The binder covered a largely helical surface of an ABM domain-containing protein from Actinomycetes, along with the neighboring loops and part of a strand. All structures and effects on binding were computational predictions, not measurements.

Target sequence: MVIVVGVARVRPGCLGDVEDAARRMAVATRSDPGCHLYRFAADLEDPETIVSVEMWADRAALDSHLAHAHTTEFLAQVTSLVEGTPEMTFHDTLPVDLR

Starting sequence of the 94-residue minibinder, which served as the first lead: MKTIEEILEELEQGELNQIDILFSLRSYAEDLGLTEEEKKKLYKKFSKLYEEEVEKVKKEKGIKKLSDEKALREIRKKVAKEIFELAEEVAKSK

Modelled complex:
């Protein structure tokens, strides 16, 4: 399983546009093969910061998602609307059952 | 200012993912002095070129879905080169 965590600060005045694009992206992405989780959230300590959490069945599912047209369209829409470069981390993981 | 070849070599040290390509393109376009409108057009053009190349390779292989990472990586490399070159062309046309 691959977990992806993203953190990006939105440029002043751009939050609405980023939120609209992120909503559409999340809805579209959840239909991608191997998507187990895809959520955007606002940071409670900084409302201009958006956090993403993703879970993919494997590396191939993530790679197909990154190649998908709706992904490239989303990145093209938001690249000029965020400050700097988003912090993106990728984690190759195994689920753990602690119950 | 880094050359296109230097930028592509750095991207090839990693995954050549679309996120890294687009943010490298943003940085390169800023160094070239491109406007926000010109940069947005480049981002949309990247998406279009990528989709077109994916469809071309799907037809060549006779498949409906392309999930071969090696093929997808070569597509990303080709389209990244094309879009950085286009950014230079836009800057020169000013």
């Amino acid at each position: 399983m691959v977990i992806v965590v993203g953190v990006a600060r939105v440029r002043p005045g751009c939050l609405g546009d980023v939120e609209d694009a992120a909503r559409r992206m999340a809805v579209a992405t959840r239909s991608d093969p191997g998507c187990h989780l895809y959520r955007f959230a606002a940071d409670l300590e900084d409302p201009e910061t958006i956090v993403s959490v993703e879970m993919w069945a494997d590396r191939a599912a993530l790679d197909s998602h990154l190649a998908h047209a709706h992904t490239t369209e989303f990145l093209a829409q938001v690249t000029s609307l965020v400050e700097g470069t988003p912090e993106m981390t990728f984690h190759d993981t195994l689920p753990v059952d602690l119950r | 200012m880094k050359t296109i070849e230097e930028i592509l070599e750095e991207l090839e040290q990693g995954e050549l993912n679309q996120i890294d390509i687009l943010f490298s393109l943003r940085s390169y376009a800023e160094d070239l002095g491109l406007t926000e409108e010109e940069k947005k057009k480049l981002y949309k053009k990247f998406s279009k070129l990528y989709e077109e190349e994916v469809e071309k390779v799907k037809k060549e292989k006779g498949i409906k879905k392309l999930s071969d990472e090696k093929a997808l990586r070569e597509i990303r490399k080709k389209v990244a080169k094309e879009i950085f070159e286009l950014a230079e062309e836009v800057a020169k046309s000013k």

Below, target residues are always marked as such, and all others belong to the binder.

## Trial 1: E15D, Q18D, E51R

Three substitutions came together. Loop residue E15 had formed a salt bridge with target R59, Q18 in helix 2 had hydrogen-bonded to the backbone of target L66, and E51 in helix 3 had sat near the like-charged target E73. Following E15D, Q18D and E51R, predicted binding was about the same, and the start remained the current lead.

D15 kept the salt bridge, D18 traded its hydrogen bond for contact with target L75, and R51 rested against target A69. Gains and losses may have cancelled.

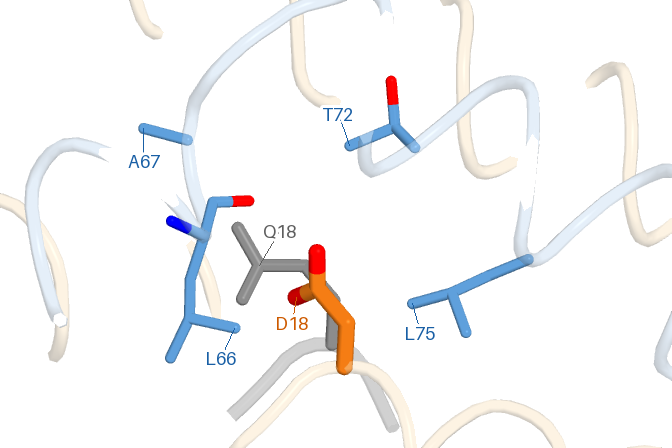
Q18D near target L66, A67, T72 and L75, with the old side chain gray, the new one orange and target residues blue. Here and below, any dashes link polar atoms that lie close in one sampled model; some don't hold up in repeat predictions, and the text doesn't count them.

## Trial 2: E30W

E30, in helix 2, had only grazed target R11. Variant E30W was logged as on par with the current lead in predicted binding and was set aside. The tryptophan found no steady partner, which suggested that its bulk added little at this edge of the interface.

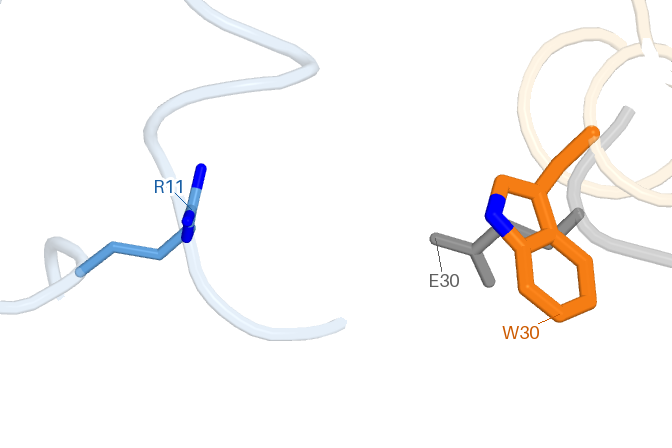
E30W beside target R11.

## Trial 3: S47H

S47, in helix 3, had lain against target T72 and hydrogen-bonded to its backbone. S47H was evaluated, and the computed call was neutral, so serine stayed. Histidine kept the packing without the hydrogen bond, which therefore seemed dispensable, although a new one between E36 and target S80 may have compensated.

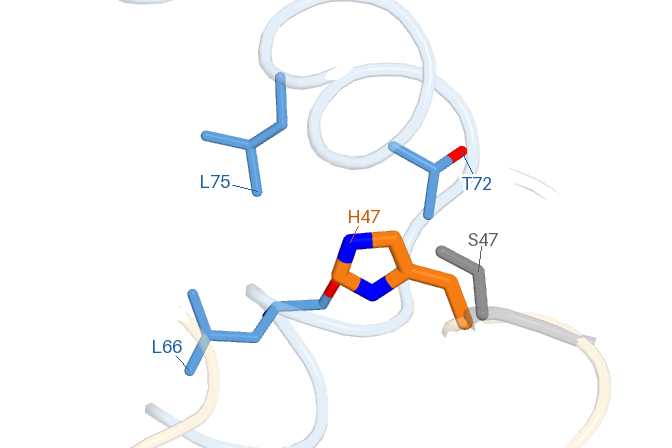
S47H near target L66, T72 and L75, with the old binder laid onto the new pose.

## Trial 4: E69R

E69, in helix 4, had held its negative charge close to target D63. Following E69R, the target was predicted to be bound better, and the variant became the current lead.

Arginine packed against target R59 and D63. Elsewhere, E36 gained a salt bridge with target R11, F23 reached target G84, and Y43 reached target S80. The added contacts may explain the gain better than charge does, since arginine had its own like-charged neighbor in target R59.

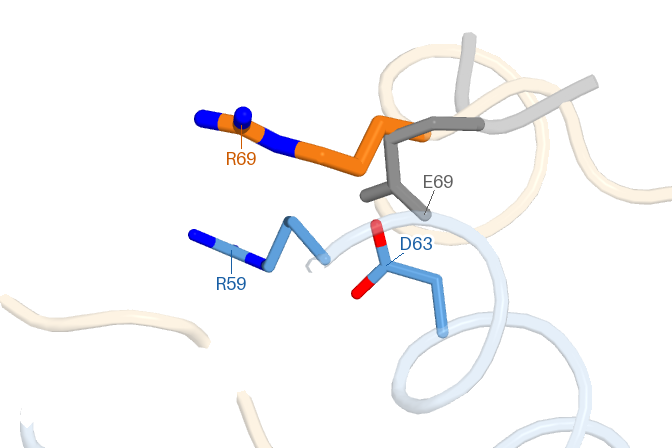
E69R beside target R59 and D63.

## Trial 5: L22W

L22, in helix 2, had made a hydrophobic contact with target L75. Variant L22W was logged as far looser than the current lead in predicted binding and was dropped. The complex could not be modelled with confidence. The large indole ring probably did not fit a space suited to leucine.

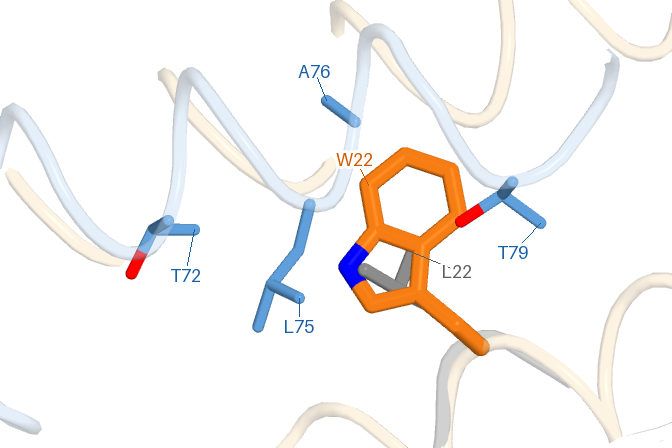
L22W laid onto the earlier design's pose, near target T72, L75, A76 and T79.

## Trial 6: S47D

In the current lead, S47 rested against target T72. S47D was evaluated, the computed call was strongly unfavorable, and serine was retained. No reliable binding arrangement emerged. A carboxylate is costly to shield from water, and here it may also have been repelled by target E73.

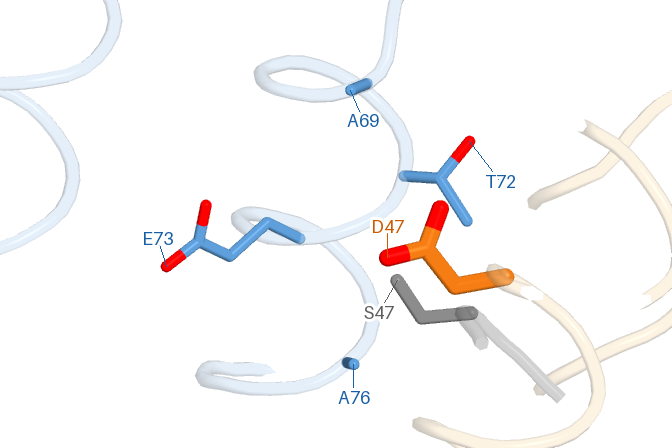
S47D near target A69, T72, E73 and A76.

## Trial 7: Y43M

Y43, in helix 3, had spanned target A76, T79 and S80. Following Y43M, binding was predicted to be weaker than for the current lead, and the substitution was discarded.

Methionine touched target L75 and A76, and the binder shifted. N17 reached target F90 and Q18 changed its hydrogen-bond partner to target D63, while E15 lost its salt bridge with target R59 and F23 left target G84. A flexible chain apparently positioned the binder less well than a broad ring.

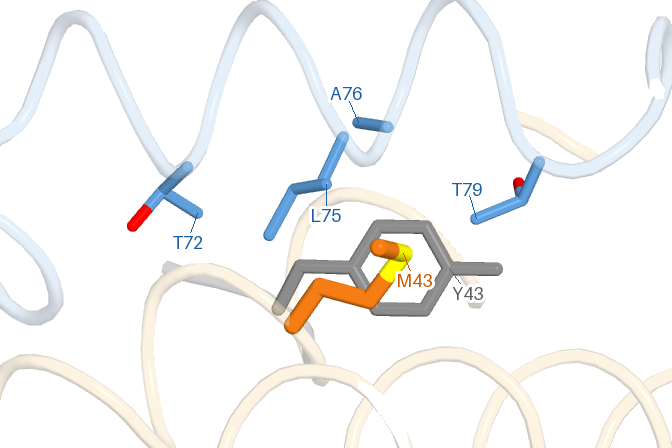
Y43M near target T72, L75, A76 and T79, with the old binder laid onto the new pose.

## Trial 8: E51N

E51 had touched target A69 while sitting close to the acidic target E73. Variant E51N was logged as far tighter in predicted binding and became the current lead.

Asparagine kept the contact with target A69 and hydrogen-bonded to target T72. S47 gained a hydrogen bond to the backbone of target E73 and S67 met target A60, although E30 lost a salt bridge with target R11. Exchanging a repulsion for a hydrogen bond plausibly let helix 3 settle against the target.

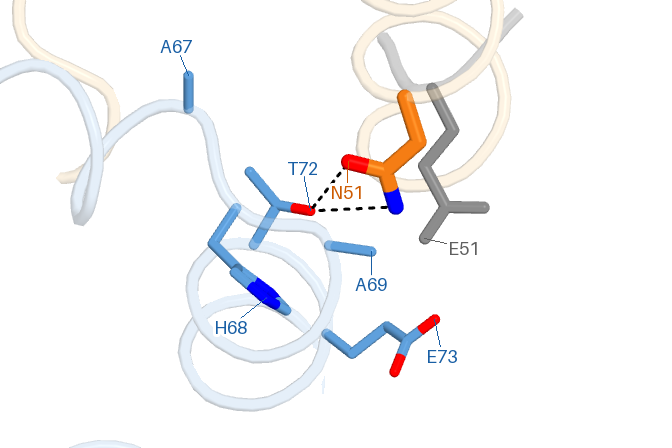
E51N among target A67, H68, A69, T72 and E73.

## Trial 9: K65E

K65, in the loop before helix 4, had leaned on target P33. K65E was evaluated, and the computed call was favorable, so it was carried forward.

Glutamate kept that contact and hydrogen-bonded to target S64 and H68, which probably suited an acceptor better than they did lysine. In addition, Q18 touched target L75, V54 touched target A67, and Y50 hydrogen-bonded to the backbone of target L66.

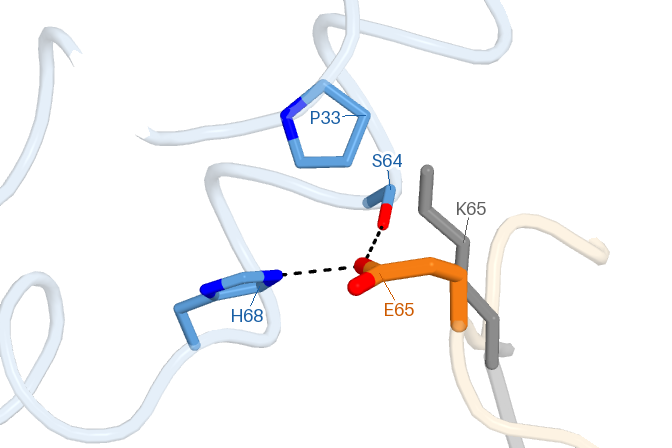
K65E with target P33, S64 and H68.

## Trial 10: L66F

The binder's L66, in the same loop, had brushed target D63, S64 and A67. Following L66F, the target was expected to be bound about as well as by the current lead, which stayed in place. Phenylalanine made the same glancing contacts, so the ring seemed to add nothing. A few contacts elsewhere, including the salt bridge from E36 to target R11, disappeared without evident cost.

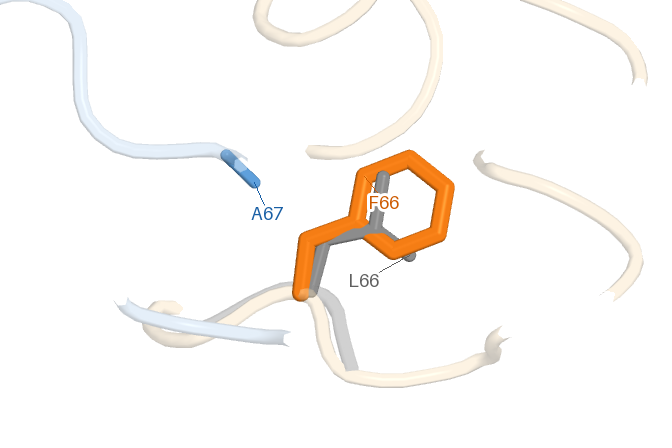
Binder substitution L66F beside target A67.

## Trial 11: L66Q

The same lightly engaged leucine was changed to glutamine. Variant L66Q was logged as looser than the current lead in predicted binding and was not kept.

Glutamine had no lasting target contact. Y50 lost its hydrogen bond to the target backbone, V54 left target A67, and E65 left target P33. Since phenylalanine had been tolerated, a hydrophobic residue here may have supported the loop and its surroundings.

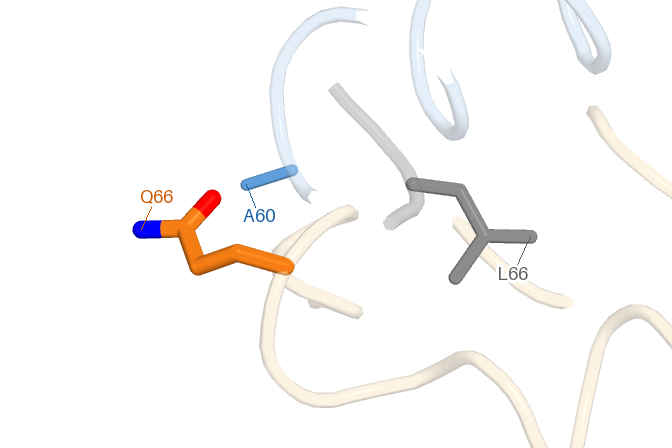
L66Q near target A60, with the old binder laid onto the new pose.

## Trial 12: R69K

In the current lead, R69 lay against target R59 and D63 and formed a salt bridge with the latter. R69K was evaluated, and the computed call was neutral, so arginine stayed. Lysine lost both the packing and the salt bridge while remaining near the positive target R59, which suggested that those contacts mattered little in this design.

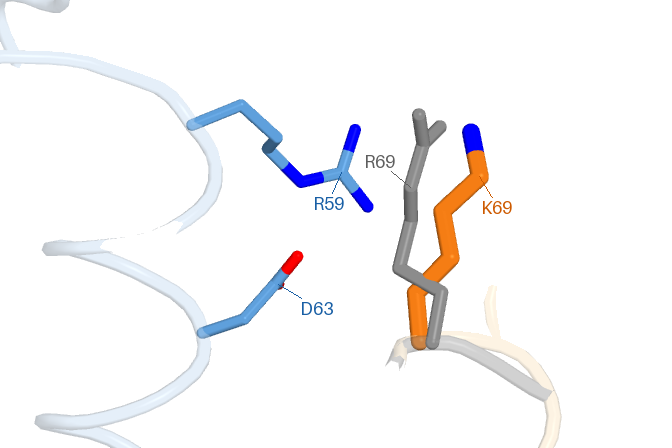
R69K beside target R59 and D63.

## Trial 13: N17L, Q18N, Y50F

Loop residue N17 had lacked a steady partner. Q18 and Y50 had both hydrogen-bonded to the backbone of target L66, with Q18 also touching target L75 and Y50, in helix 3, touching target A67 and T72. Following N17L, Q18N and Y50F, predicted binding improved, and all three entered the current lead.

L17 packed against target F90, N18 made only faint contacts, and F50 kept the ring's packing. New hydrophobic contact with the target strand may have outweighed the lost hydrogen bonds, but none of the substitutions was tested alone.

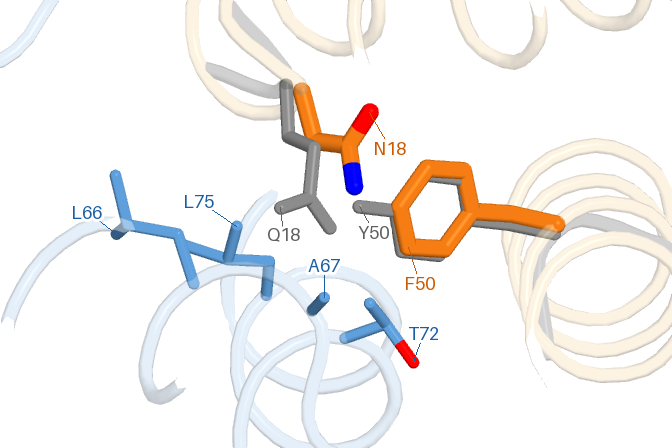
Y50F and Q18N near target L66, A67, T72 and L75.

## Trial 14: Y43F

Y43 still covered target A76, T79 and S80. Variant Y43F was logged as level with the current lead in predicted binding, and tyrosine stayed. Phenylalanine preserved all of that packing. Taken with the methionine result, this pointed to the ring as more useful than the hydroxyl.

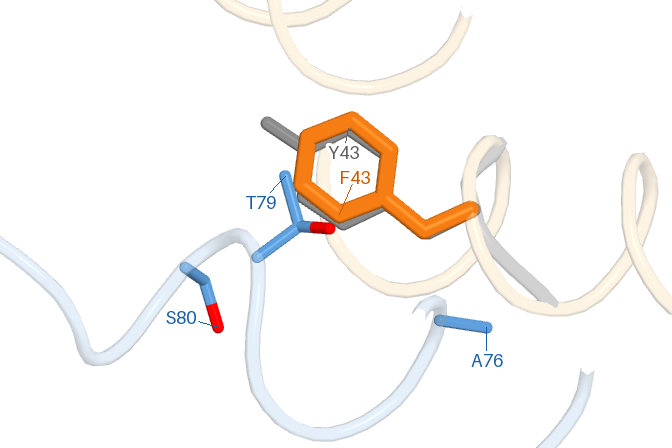
Y43F with target A76, T79 and S80.

## Trial 15: R69E

R69, which lay against target R59 and D63, was returned to the starting glutamate. R69E was evaluated, and the computed call was neutral, leaving the current lead unchanged.

Glutamate formed a salt bridge with target R59 but sat near the like-charged target D63. Either charge thus met both an attractive and a repulsive neighbor. The contacts did not settle why arginine had helped earlier, and its benefit may have depended on the rest of the interface.

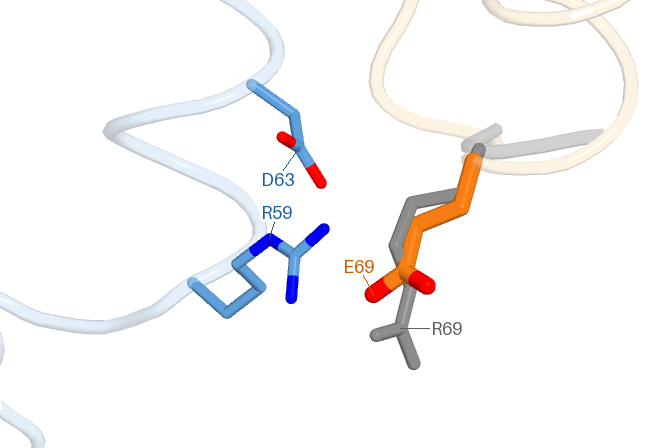
R69E beside target R59 and D63.

## Trial 16: R26M, V54E, R69K

R26, in helix 2, had hydrogen-bonded to the backbone of target T79, V82 and G84. V54, in helix 3, had touched target A67, and R69 had touched target R59 and D63. Following R26M, V54E and R69K, predicted binding was far weaker than for the current lead, and none was kept.

The binder could not be placed reliably. Methionine cannot donate arginine's hydrogen bonds, and glutamate put a charge at a nonpolar contact. Either could have been responsible, whereas R69K alone had been tolerated.

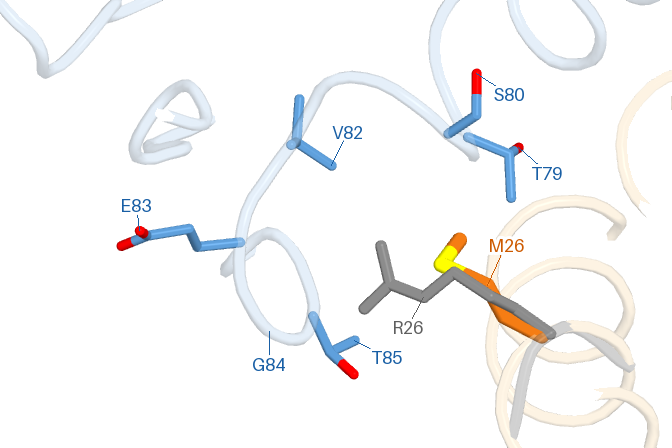
R26M laid onto the earlier design's pose, near target T79, S80, V82, E83, G84 and T85.

## Trial 17: S47A

S47 now packed against target T72 and hydrogen-bonded both to it and to the backbone of target E73. Variant S47A was logged as comparable to the current lead in predicted binding and was not adopted. Alanine touched both residues without hydrogen bonds. Together with histidine and aspartate, it suggested that avoiding negative charge mattered more here than keeping the hydroxyl.

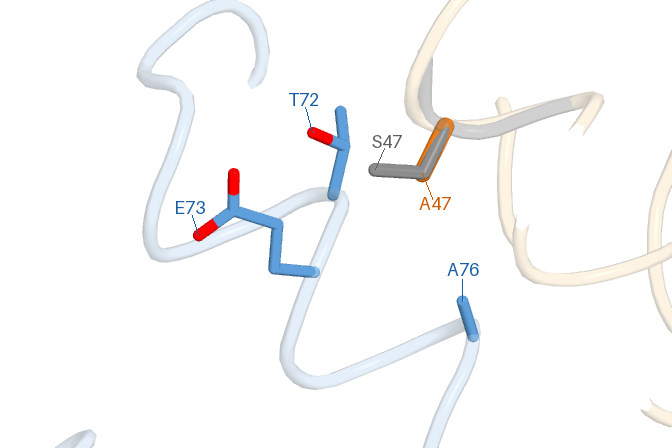
S47A near target T72, E73 and A76.

## What the predictions favored

The best design overall was the lead from trial 13, carrying N17L, Q18N, Y50F, E51N, K65E and E69R. It was predicted to bind far better than the start, with a confidently modelled interface.

Final sequence: MKTIEEILEELEQGELLNIDILFSLRSYAEDLGLTEEEKKKLYKKFSKLFNEEVEKVKKEKGIKELSDRKALREIRKKVAKEIFELAEEVAKSK

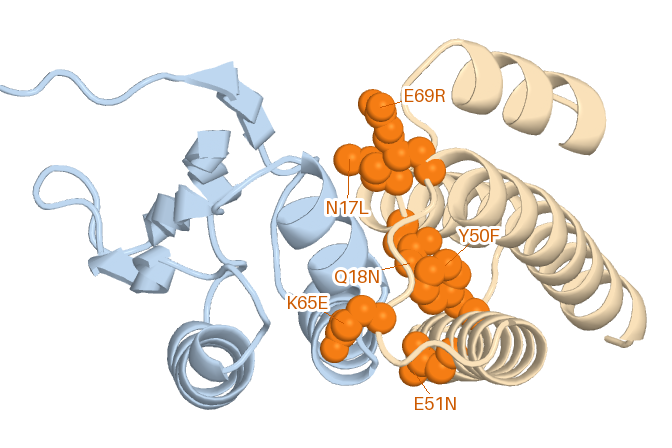
The final complex, with the target pale blue, the binder pale orange and the side chains that differ from the start as orange spheres.

The predictions favored a hydrophobic center, with L17, I19, L22 and F23 covering the patch around target L75, T79, P86, M88 and F90. Beside it, they favored an aromatic ring at binder position 43, while F50 and V54 covered target A67. R26 supplied hydrogen bonds to the target backbone, though its contribution was never isolated.

Among polar contacts, the clearest preferences were for a neutral hydrogen-bonding residue at position 51, facing target T72, and an acceptor at position 65, facing target S64 and H68. Binder position 66 did best when hydrophobic, and position 69 accepted either charge in the final design.

The predictions argued against tryptophan's bulk at position 22, loss of the ring at 43, acidic residues at 47 or 51 near target E73, and the combination containing R26M and V54E.